# Shaping a minibinder for a Streptomyces HNH protein

The target is a Streptomyces protein containing an HNH endonuclease signature motif. The site lies near its N terminus, where a helix gives way to loops that offer both side chains and backbone groups to a partner.

Target sequence, possibly one domain of the protein: MPLLNRLLARTSKVGLPPADRPDLSLCWLWQGATDRNGYGVFHHRQPGTNFAHRLMYEALVGPIPQGLVIDHLCRVPACCNPDHLEPVTHAENVRRGRGVEVSRRLAAARTHCPNGHLYEDGSFRINERGPKKGRRRCLVCSRALNRKYRAAHQQDGDQ

Starting minibinder, 72 residues: SYSDAELLAAMLDEMKSILAGPNPFKGRYDHLKKVVEEFLATSKDEALKAELRAAFADFEKRLAEVIKRLNQ

The predicted pose of the binder on its target:
Amino acid sequence: MPLLNRLLARTSKVGLPPADRPDLSLCWLWQGATDRNGYGVFHHRQPGTNFAHRLMYEALVGPIPQGLVIDHLCRVPACCNPDHLEPVTHAENVRRGRGVEVSRRLAAARTHCPNGHLYEDGSFRINERGPKKGRRRCLVCSRALNRKYRAAHQQDGDQ
Amino acid sequence: SYSDAELLAAMLDEMKSILAGPNPFKGRYDHLKKVVEEFLATSKDEALKAELRAAFADFEKRLAEVIKRLNQ
Repeated sequence: MPLLNRLLARTSKVGLPPADRPDLSLCWLWQGATDRNGYGVFHHRQPGTNFAHRLMYEALVGPIPQGLVIDHLCRVPACCNPDHLEPVTHAENVRRGRGVEVSRRLAAARTHCPNGHLYEDGSFRINERGPKKGRRRCLVCSRALNRKYRAAHQQDGDQ
Repeated sequence: SYSDAELLAAMLDEMKSILAGPNPFKGRYDHLKKVVEEFLATSKDEALKAELRAAFADFEKRLAEVIKRLNQ
């Protein structure tokens, strides 16, 4: 199966319009694995990048010039919509990111957990006590962490 | 910017895309379901909500049939 088809099969085109850029179309949200910064990761055996947004850009637009990084105009790291992706120098990407950090902190607290899970009924709890009282706790993250803990502490079958 | 009607159209297109693909990815379904549930919880347009409920119910039936065939 061609790489583009595998990327598209793991990508939802029903993202929300970016909060900071309402002029943009809907995000294309990667539904596979993400790294700790929220970037989509697709492990394939070909040389080159494993970042889903870079793979999607190369498949639909063309090669990314050497030395450039991809800036997400929508500020959604899991987005793979090529219309939201711009190759830029590392310096420019850093410069753009300072204002976005403040905006992301405010916006993310409204709708999604830090790992990109939507806060909805049954997916979070409101902390009732302690220093985090009133803050949402993502149950999707908690369940995934508990599963990883149990898997890491299982006895391997050494025989 | 987008309207409720535009978001409904996008959800309908995503349903068609999932059913047309050869290998449904569970994450796409899970995300679509969350977007559908958020629309039903927040939209004040009862006609669009009724349309979405009917379309999503039909979609789930068809998706279950696709998954059953793939598991045979």

Every structure and binding outcome here is computed, and none comes from an assay.

At the start, the binder's E14, in helix 1, rests against target V14, and its loop residue F25 lies against target R10 and Q31. From helix 2, R28 and H31 hydrogen-bond to the target backbone at T11 and V14, respectively. The binder's S1 and Y2 meet target P22 and P17. Each variant is built on the best design so far and compared with it.

## 1. M11V

Binder M11, in helix 1, only grazes target V14. By the model's reckoning, M11V is a stronger binder than the starting design, and it is carried forward.

Valine makes the same light contact, but other binder residues adjust. R28 gains a hydrogen bond to the backbone of target L8, and H31 trades its bond to the target V14 backbone for one to S12. The smaller side chain may let its neighbors settle differently.

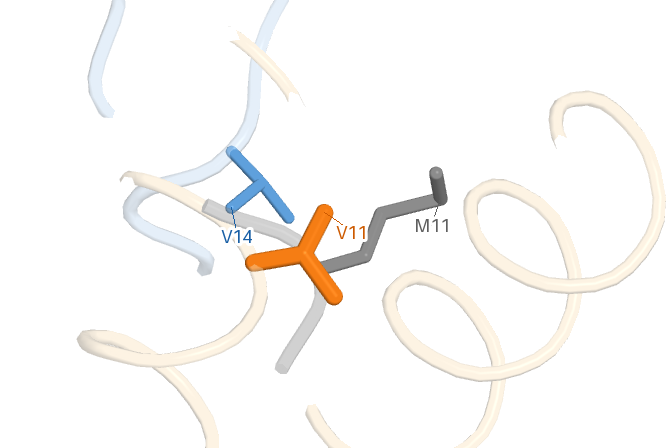
M11V beside target V14, with the old side chain gray, the new one orange and the target blue. In every panel, a dashed line is a polar contact in that particular model; some don't hold up in repeat predictions, and the text doesn't count them.

## 2. E14K

Binder E14 now hydrogen-bonds to the backbone of target K13 as well as resting against V14. With E14K, predicted binding falls sharply.

The model cannot place this variant reliably. Lysine reverses the charge and cannot accept a hydrogen bond, which probably suits neither a backbone NH nor the positive surroundings of target K13.

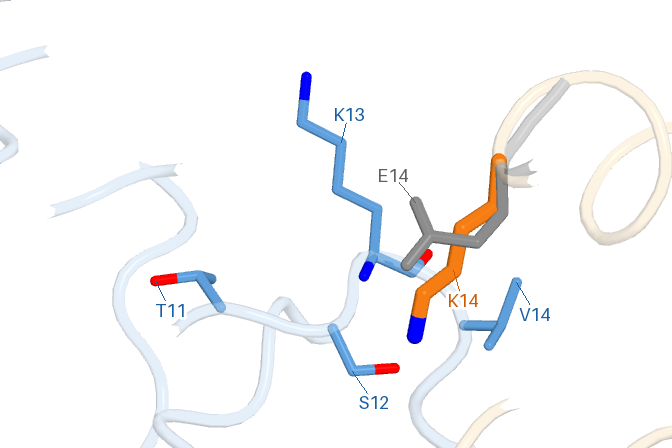
E14K with target T11, S12, K13 and V14.

## 3. V11L/F25L

Binder V11 brushes target V14, while F25 lies against target R10 and Q31 and forms a backbone-to-backbone hydrogen bond with A9. Assuming the binder acquires V11L/F25L, the complex is expected to be much less stable.

No dependable arrangement emerges. Leucine lacks the flat ring that can cover arginine and glutamine side chains, although V11L may also contribute.

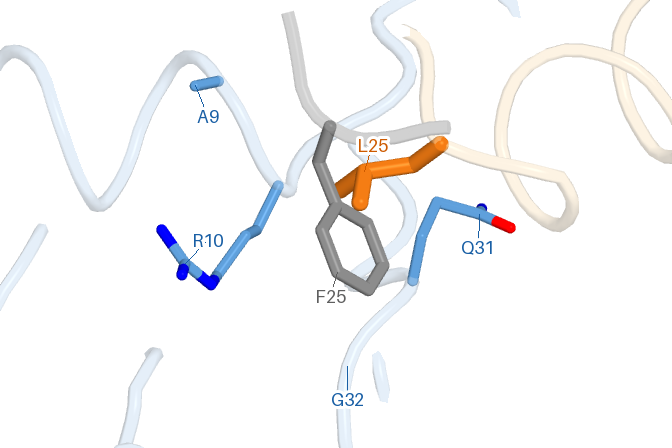
F25L with target A9, R10, Q31 and G32.

## 4. E14S/R28M

Binder E14 holds target K13 and V14. Binder R28 leans on target T11 and hydrogen-bonds to the backbone of L8 and T11. In silico, E14S/R28M should lower affinity greatly.

The binding mode becomes uncertain. Serine may be too short to replace glutamate, and methionine cannot make arginine's hydrogen bonds, but this pair does not reveal which change matters.

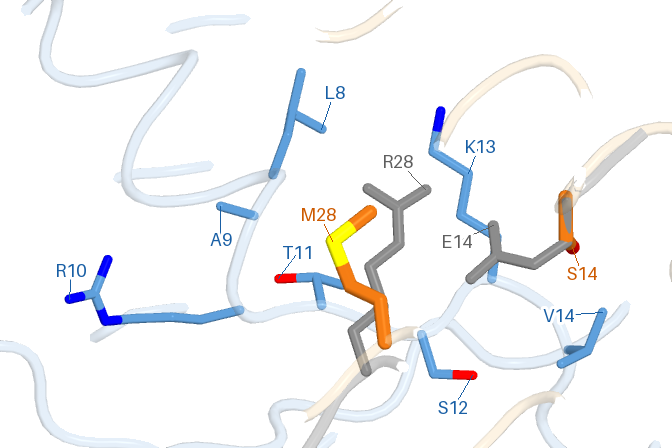
E14S/R28M with target residues L8 through V14.

## 5. A10S/F25W

Binder A10, in helix 1, lightly touches target V14 and L26, and F25 covers target R10 and Q31. In the prediction, A10S/F25W looks like a far worse binder than the best design so far.

It finds no convincing position. Tryptophan may be too large, or serine may be unwelcome beside nonpolar residues.

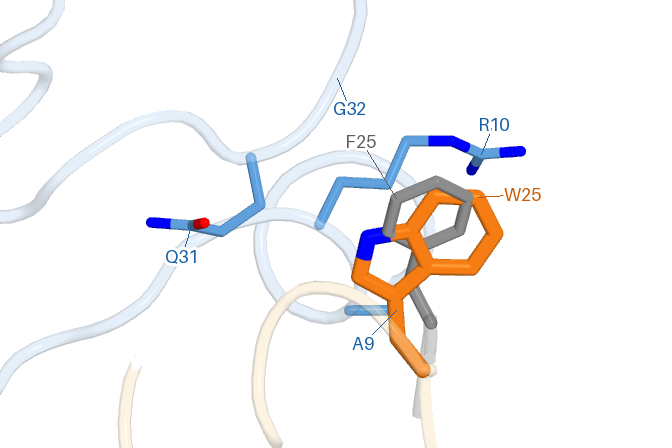
F25W with target A9, R10, Q31 and G32.

## 6. H31M

Binder H31 hydrogen-bonds to target S12 and nestles against S12, V14 and Q31. Introduced into the binder, H31M gives a predicted affinity that is severely compromised.

The model no longer settles on a complex. This substitution comes alone, so histidine itself appears important, probably because its compact ring combines close packing with hydrogen bonding.

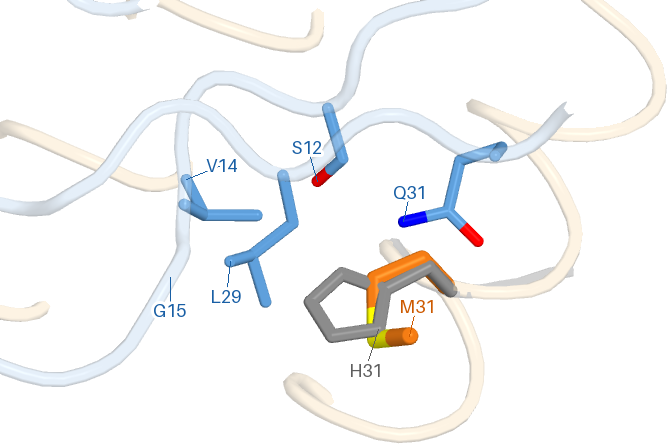
H31M with target S12, V14, L29 and Q31.

## 7. E14Q/H31F

Binder E14 and H31 both touch target V14, and they hydrogen-bond to target K13 and S12, respectively. By the model's reckoning, E14Q/H31F is a much weaker binder than the best design so far.

Its placement is unresolved. Both replacements roughly preserve shape, but one removes a charge and the other removes the ring nitrogens. Either loss could be responsible.

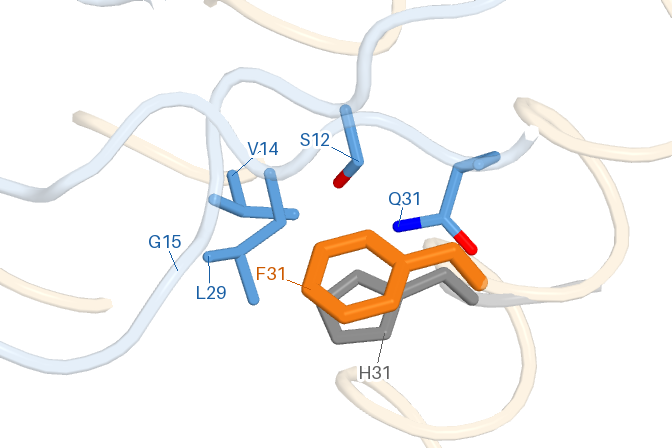
H31F with target S12, V14, L29 and Q31.

## 8. E14Q

Here the binder's E14, bonded to the target K13 backbone, changes alone. The predicted effect of E14Q on binding is steeply downward.

Again there is no reliable complex, so this substitution could have accounted for variant 7 by itself. Glutamine has glutamate's length and can still accept a hydrogen bond, which suggests that the negative charge matters.

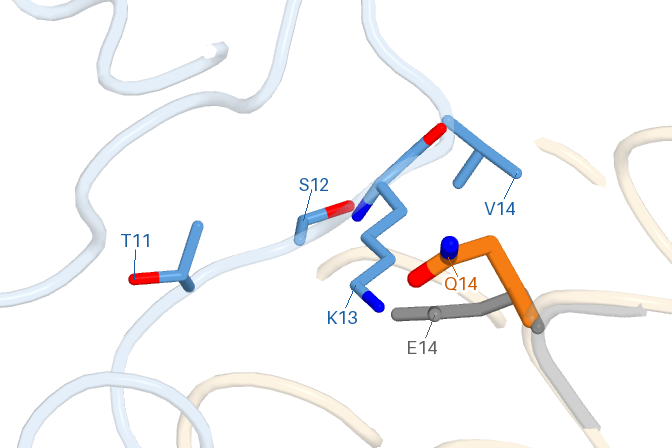
E14Q with target T11, S12, K13 and V14.

## 9. E14A/R28D

Binder E14 and R28 bond to the target backbone at K13 and at L8 and T11, respectively. Assuming the binder acquires E14A/R28D, the modelled complex will be far less stable.

The partners adopt no clear arrangement. Alanine removes the carboxylate, while aspartate may face backbone carbonyls to which it cannot donate hydrogen bonds. Their effects cannot be separated.

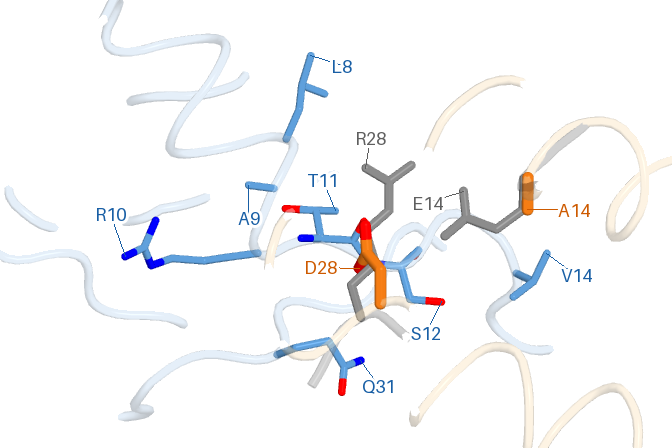
E14A/R28D with target residues L8 through S12, V14 and Q31.

## 10. L7S/K34R

Binder L7, in helix 1, skims target L26, and K34, in helix 2, has no consistent target contact. In silico, L7S/K34R should reduce affinity drastically.

The model cannot position the binder with confidence, which such faint contacts hardly explain. Replacing leucine with serine might weaken the binder's own helix packing, but K34R is not excluded.

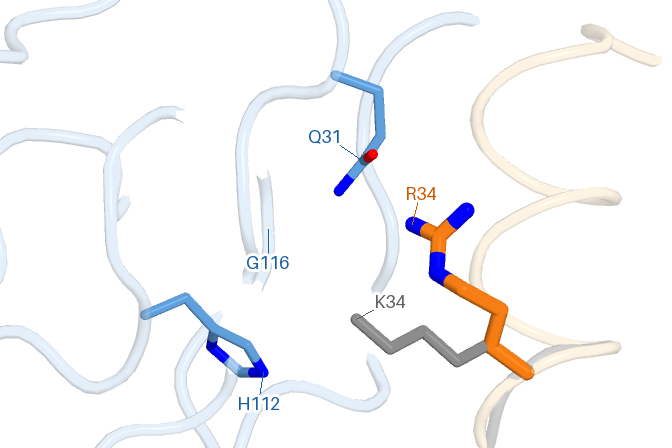
K34R with target Q31, H112 and G116.

## 11. E14D/K34E

Binder E14 engages target K13 and V14, whereas K34 has no lasting partner. Computationally, E14D/K34E looks like a worse binder than the best design so far.

A defined complex survives. D14 still touches target V14 but loses the bond to the K13 backbone, and E34 makes no regular contact. Keeping the charge may preserve the arrangement even though aspartate's reach is shorter. K34E may share in the decline.

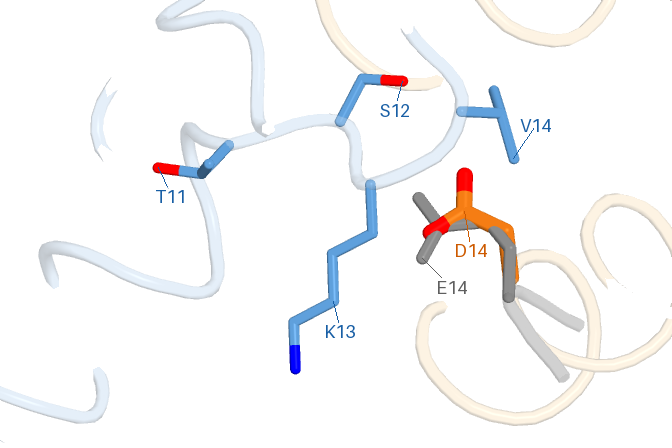
E14D with target T11, S12, K13 and V14.

## 12. E14W/F25Q

Binder E14 sits at target K13 and V14, and F25 at target A9, R10 and Q31. Introduced together, E14W/F25Q gives a computed affinity that is badly compromised.

No trustworthy complex forms. A bulky ring replaces the acid and a polar chain replaces the phenyl ring, and either could disrupt the fit.

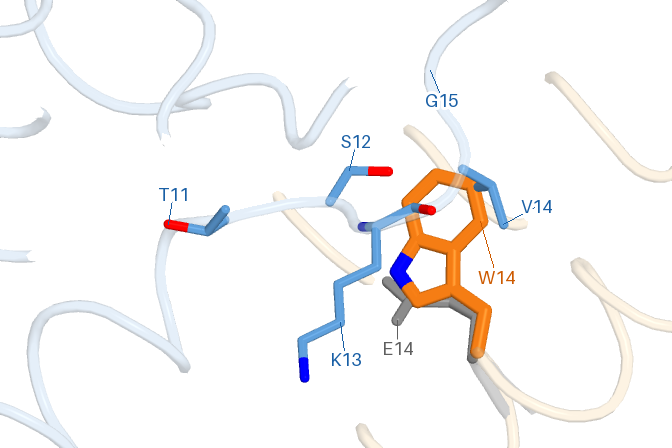
E14W with target residues T11 through G15.

## 13. Y2W/R28K

Binder Y2, in the N-terminal loop, contacts target P17 and L26, while R28 bonds to the target backbone at L8 and T11. By the model's reckoning, Y2W/R28K binds far more weakly than the best design so far.

Its position is undetermined. Lysine keeps the charge but lacks arginine's broad hydrogen-bonding tip, and tryptophan adds bulk. Neither can be singled out.

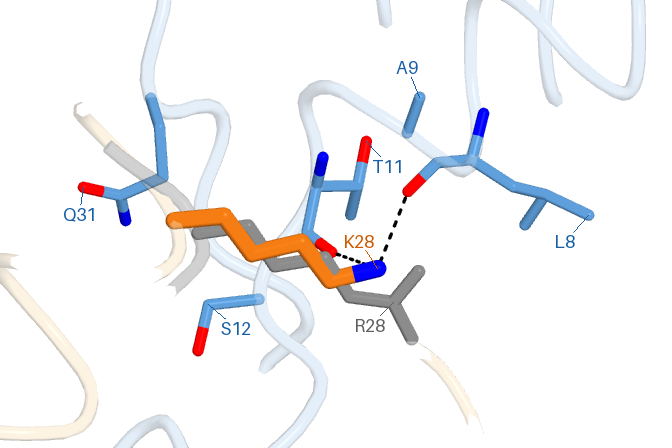
R28K with target L8, A9, T11, S12 and Q31.

## 14. R28H/K34F

Binder R28 reaches target L8 and T11, and K34 has no regular contact. For R28H/K34F, predicted binding moves downward.

H28 bonds to the backbone of target A9 and T11 and lies against T11 and S12, while F34 just brushes target C141. Binder E14 gains packing and a hydrogen bond at target S12, and F25 reaches target G32. However, binder Y2 loses target P17, and H31 loses its S12 bond and V14 contact. Position 28 can evidently hold another residue, but these losses may outweigh the gains.

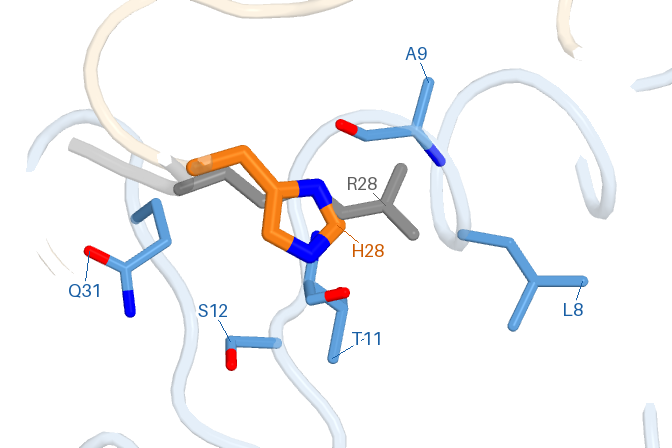
R28H with target L8, A9, T11, S12 and Q31.

## 15. E14R/F25I

Binder E14 bonds to the target K13 backbone, and F25 covers target R10 and Q31. Assuming the binder acquires E14R/F25I, the complex is predicted to be much less stable.

The model offers no firm placement. Charge reversal at position 14 could suffice, as it did with lysine, leaving isoleucine's effect unknown.

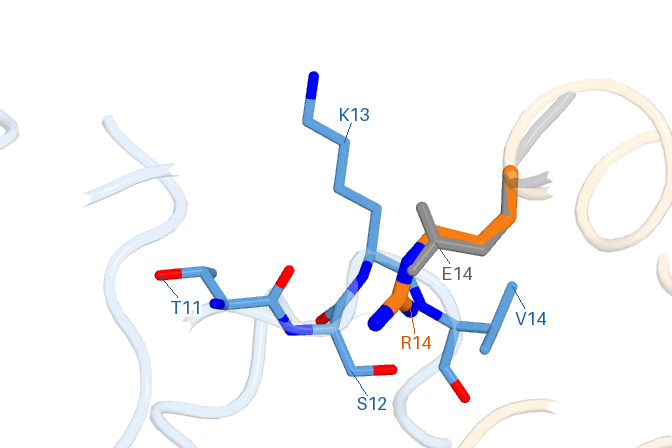
E14R with target T11, S12, K13 and V14.

## 16. K34N

Binder K34 makes no persistent contact with the target. In silico, K34N should lower affinity.

Asparagine makes none either. Binder F25 gains target G32, and H31 switches its hydrogen bond from target S12 to the V14 backbone. The contacts do not clearly explain the decline, though asparagine's poor helix propensity might contribute.

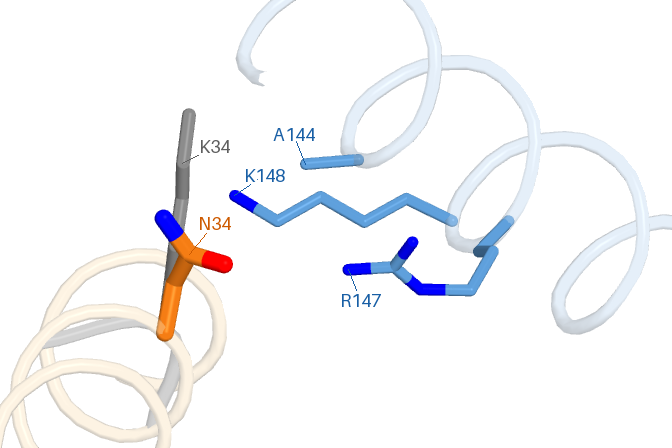
K34N with target A144, R147 and K148.

## 17. A10M

Binder A10 makes only glancing contact with target V14 and L26. In the model, A10M looks like a far worse binder than the best design so far.

No well-defined complex remains. Although methionine suits nonpolar neighbors chemically, there may be too little room for it.

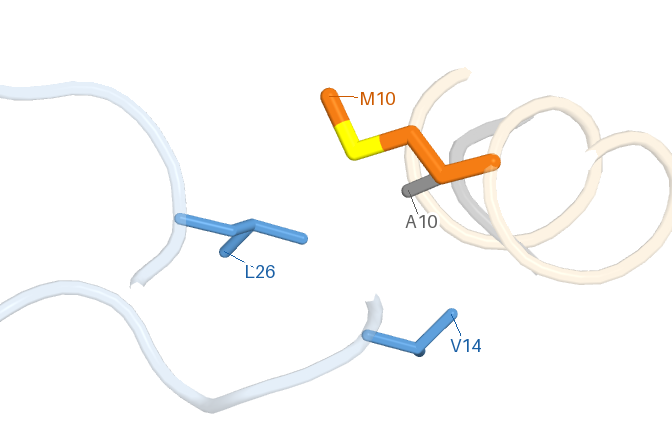
A10M with target V14 and L26.

## 18. Y2L/R28M

Binder Y2 rests against target P17 and L26, and R28 hydrogen-bonds to the target backbone at L8 and T11. Introduced together, Y2L/R28M gives a predicted affinity that is greatly improved, and both substitutions are kept.

L2 retains only target L26. M28 gives up the hydrogen bonds but fits along target A9, R10, T11, S12 and Q31. Binder E14 gains packing and a hydrogen bond at target S12, F25 reaches target G32, and H31 loses its packing against target V14.

Broad contact from a flexible, nonpolar chain plausibly outweighs arginine's bonds, although Y2L may share the credit. R28M also appeared in variant 4, so losing E14 now seems the likelier cause of that result.

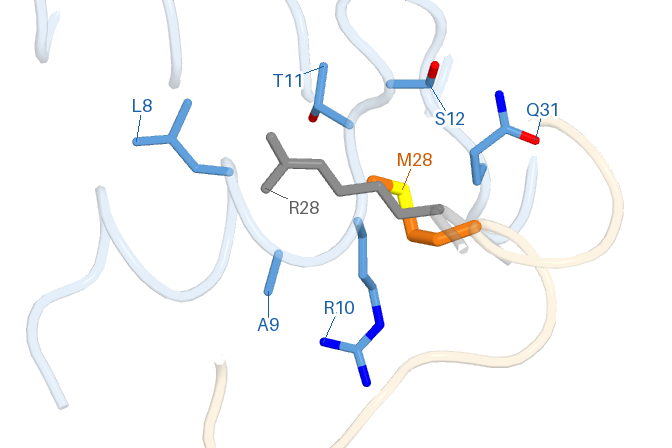
R28M with target residues L8 through S12 and Q31.

## 19. G21M/E38Q

Neither binder G21, in the loop between helices 1 and 2, nor E38, in helix 2, has a stable target contact. By the model's reckoning, G21M/E38Q is a stronger binder than the best design so far, and both substitutions are kept.

M21 now lies against target A9, Q38 remains without a partner, and binder V35 loses contact with target V14. The added nonpolar contact is a plausible reason for the gain, but neither substitution is tested alone.

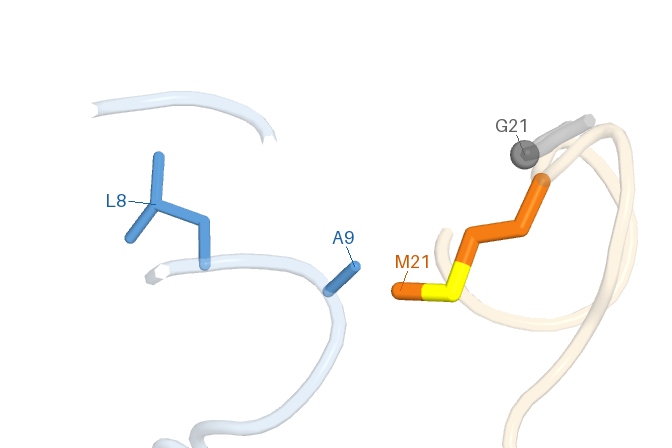
G21M with target L8 and A9.

## The resulting design

The best design overall is variant 19, carrying Y2L/M11V/G21M/R28M/E38Q. It is predicted to bind far better than the starting design, with a confidently modelled interface.

Final sequence: SLSDAELLAAVLDEMKSILAMPNPFKGMYDHLKKVVEQFLATSKDEALKAELRAAFADFEKRLAEVIKRLNQ

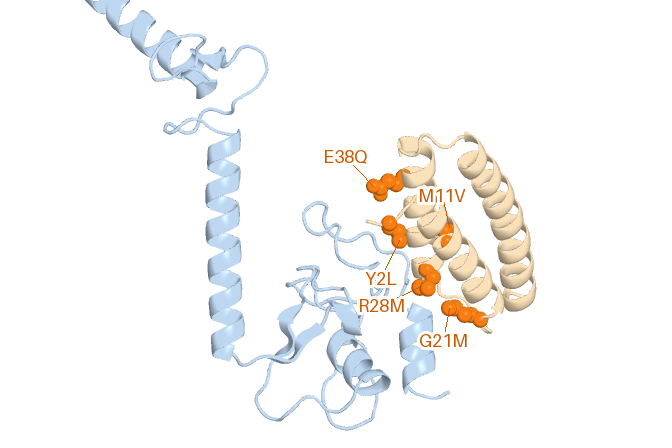
The final complex, with the target pale blue, the binder pale orange and side chains that differ from the start as orange spheres.

## What this target wants

The predictions favor a binder that holds the target's S12 to V14 loop with polar side chains. Glutamate at binder position 14 bonds to target S12 and the K13 backbone. Histidine at position 31 bonds to target S12 and the V14 backbone and rests against Q31.

Around these anchors, the predictions favor nonpolar packing. Binder F25 covers target R10, Q31 and G32, although its replacements were only tested in pairs. Binder M28 runs along target A9 to S12, and M21 meets target A9. At the edge, binder L2 and L7 touch target L26 and L16, respectively, and valine is preferred to methionine at binder position 11.

The predictions argue against neutralizing or reversing the binder's charge at position 14, removing its polar ring at 31, or adding bulk at 10. They also counsel care with residues that seem idle, since every variant that changed binder K34 fared worse.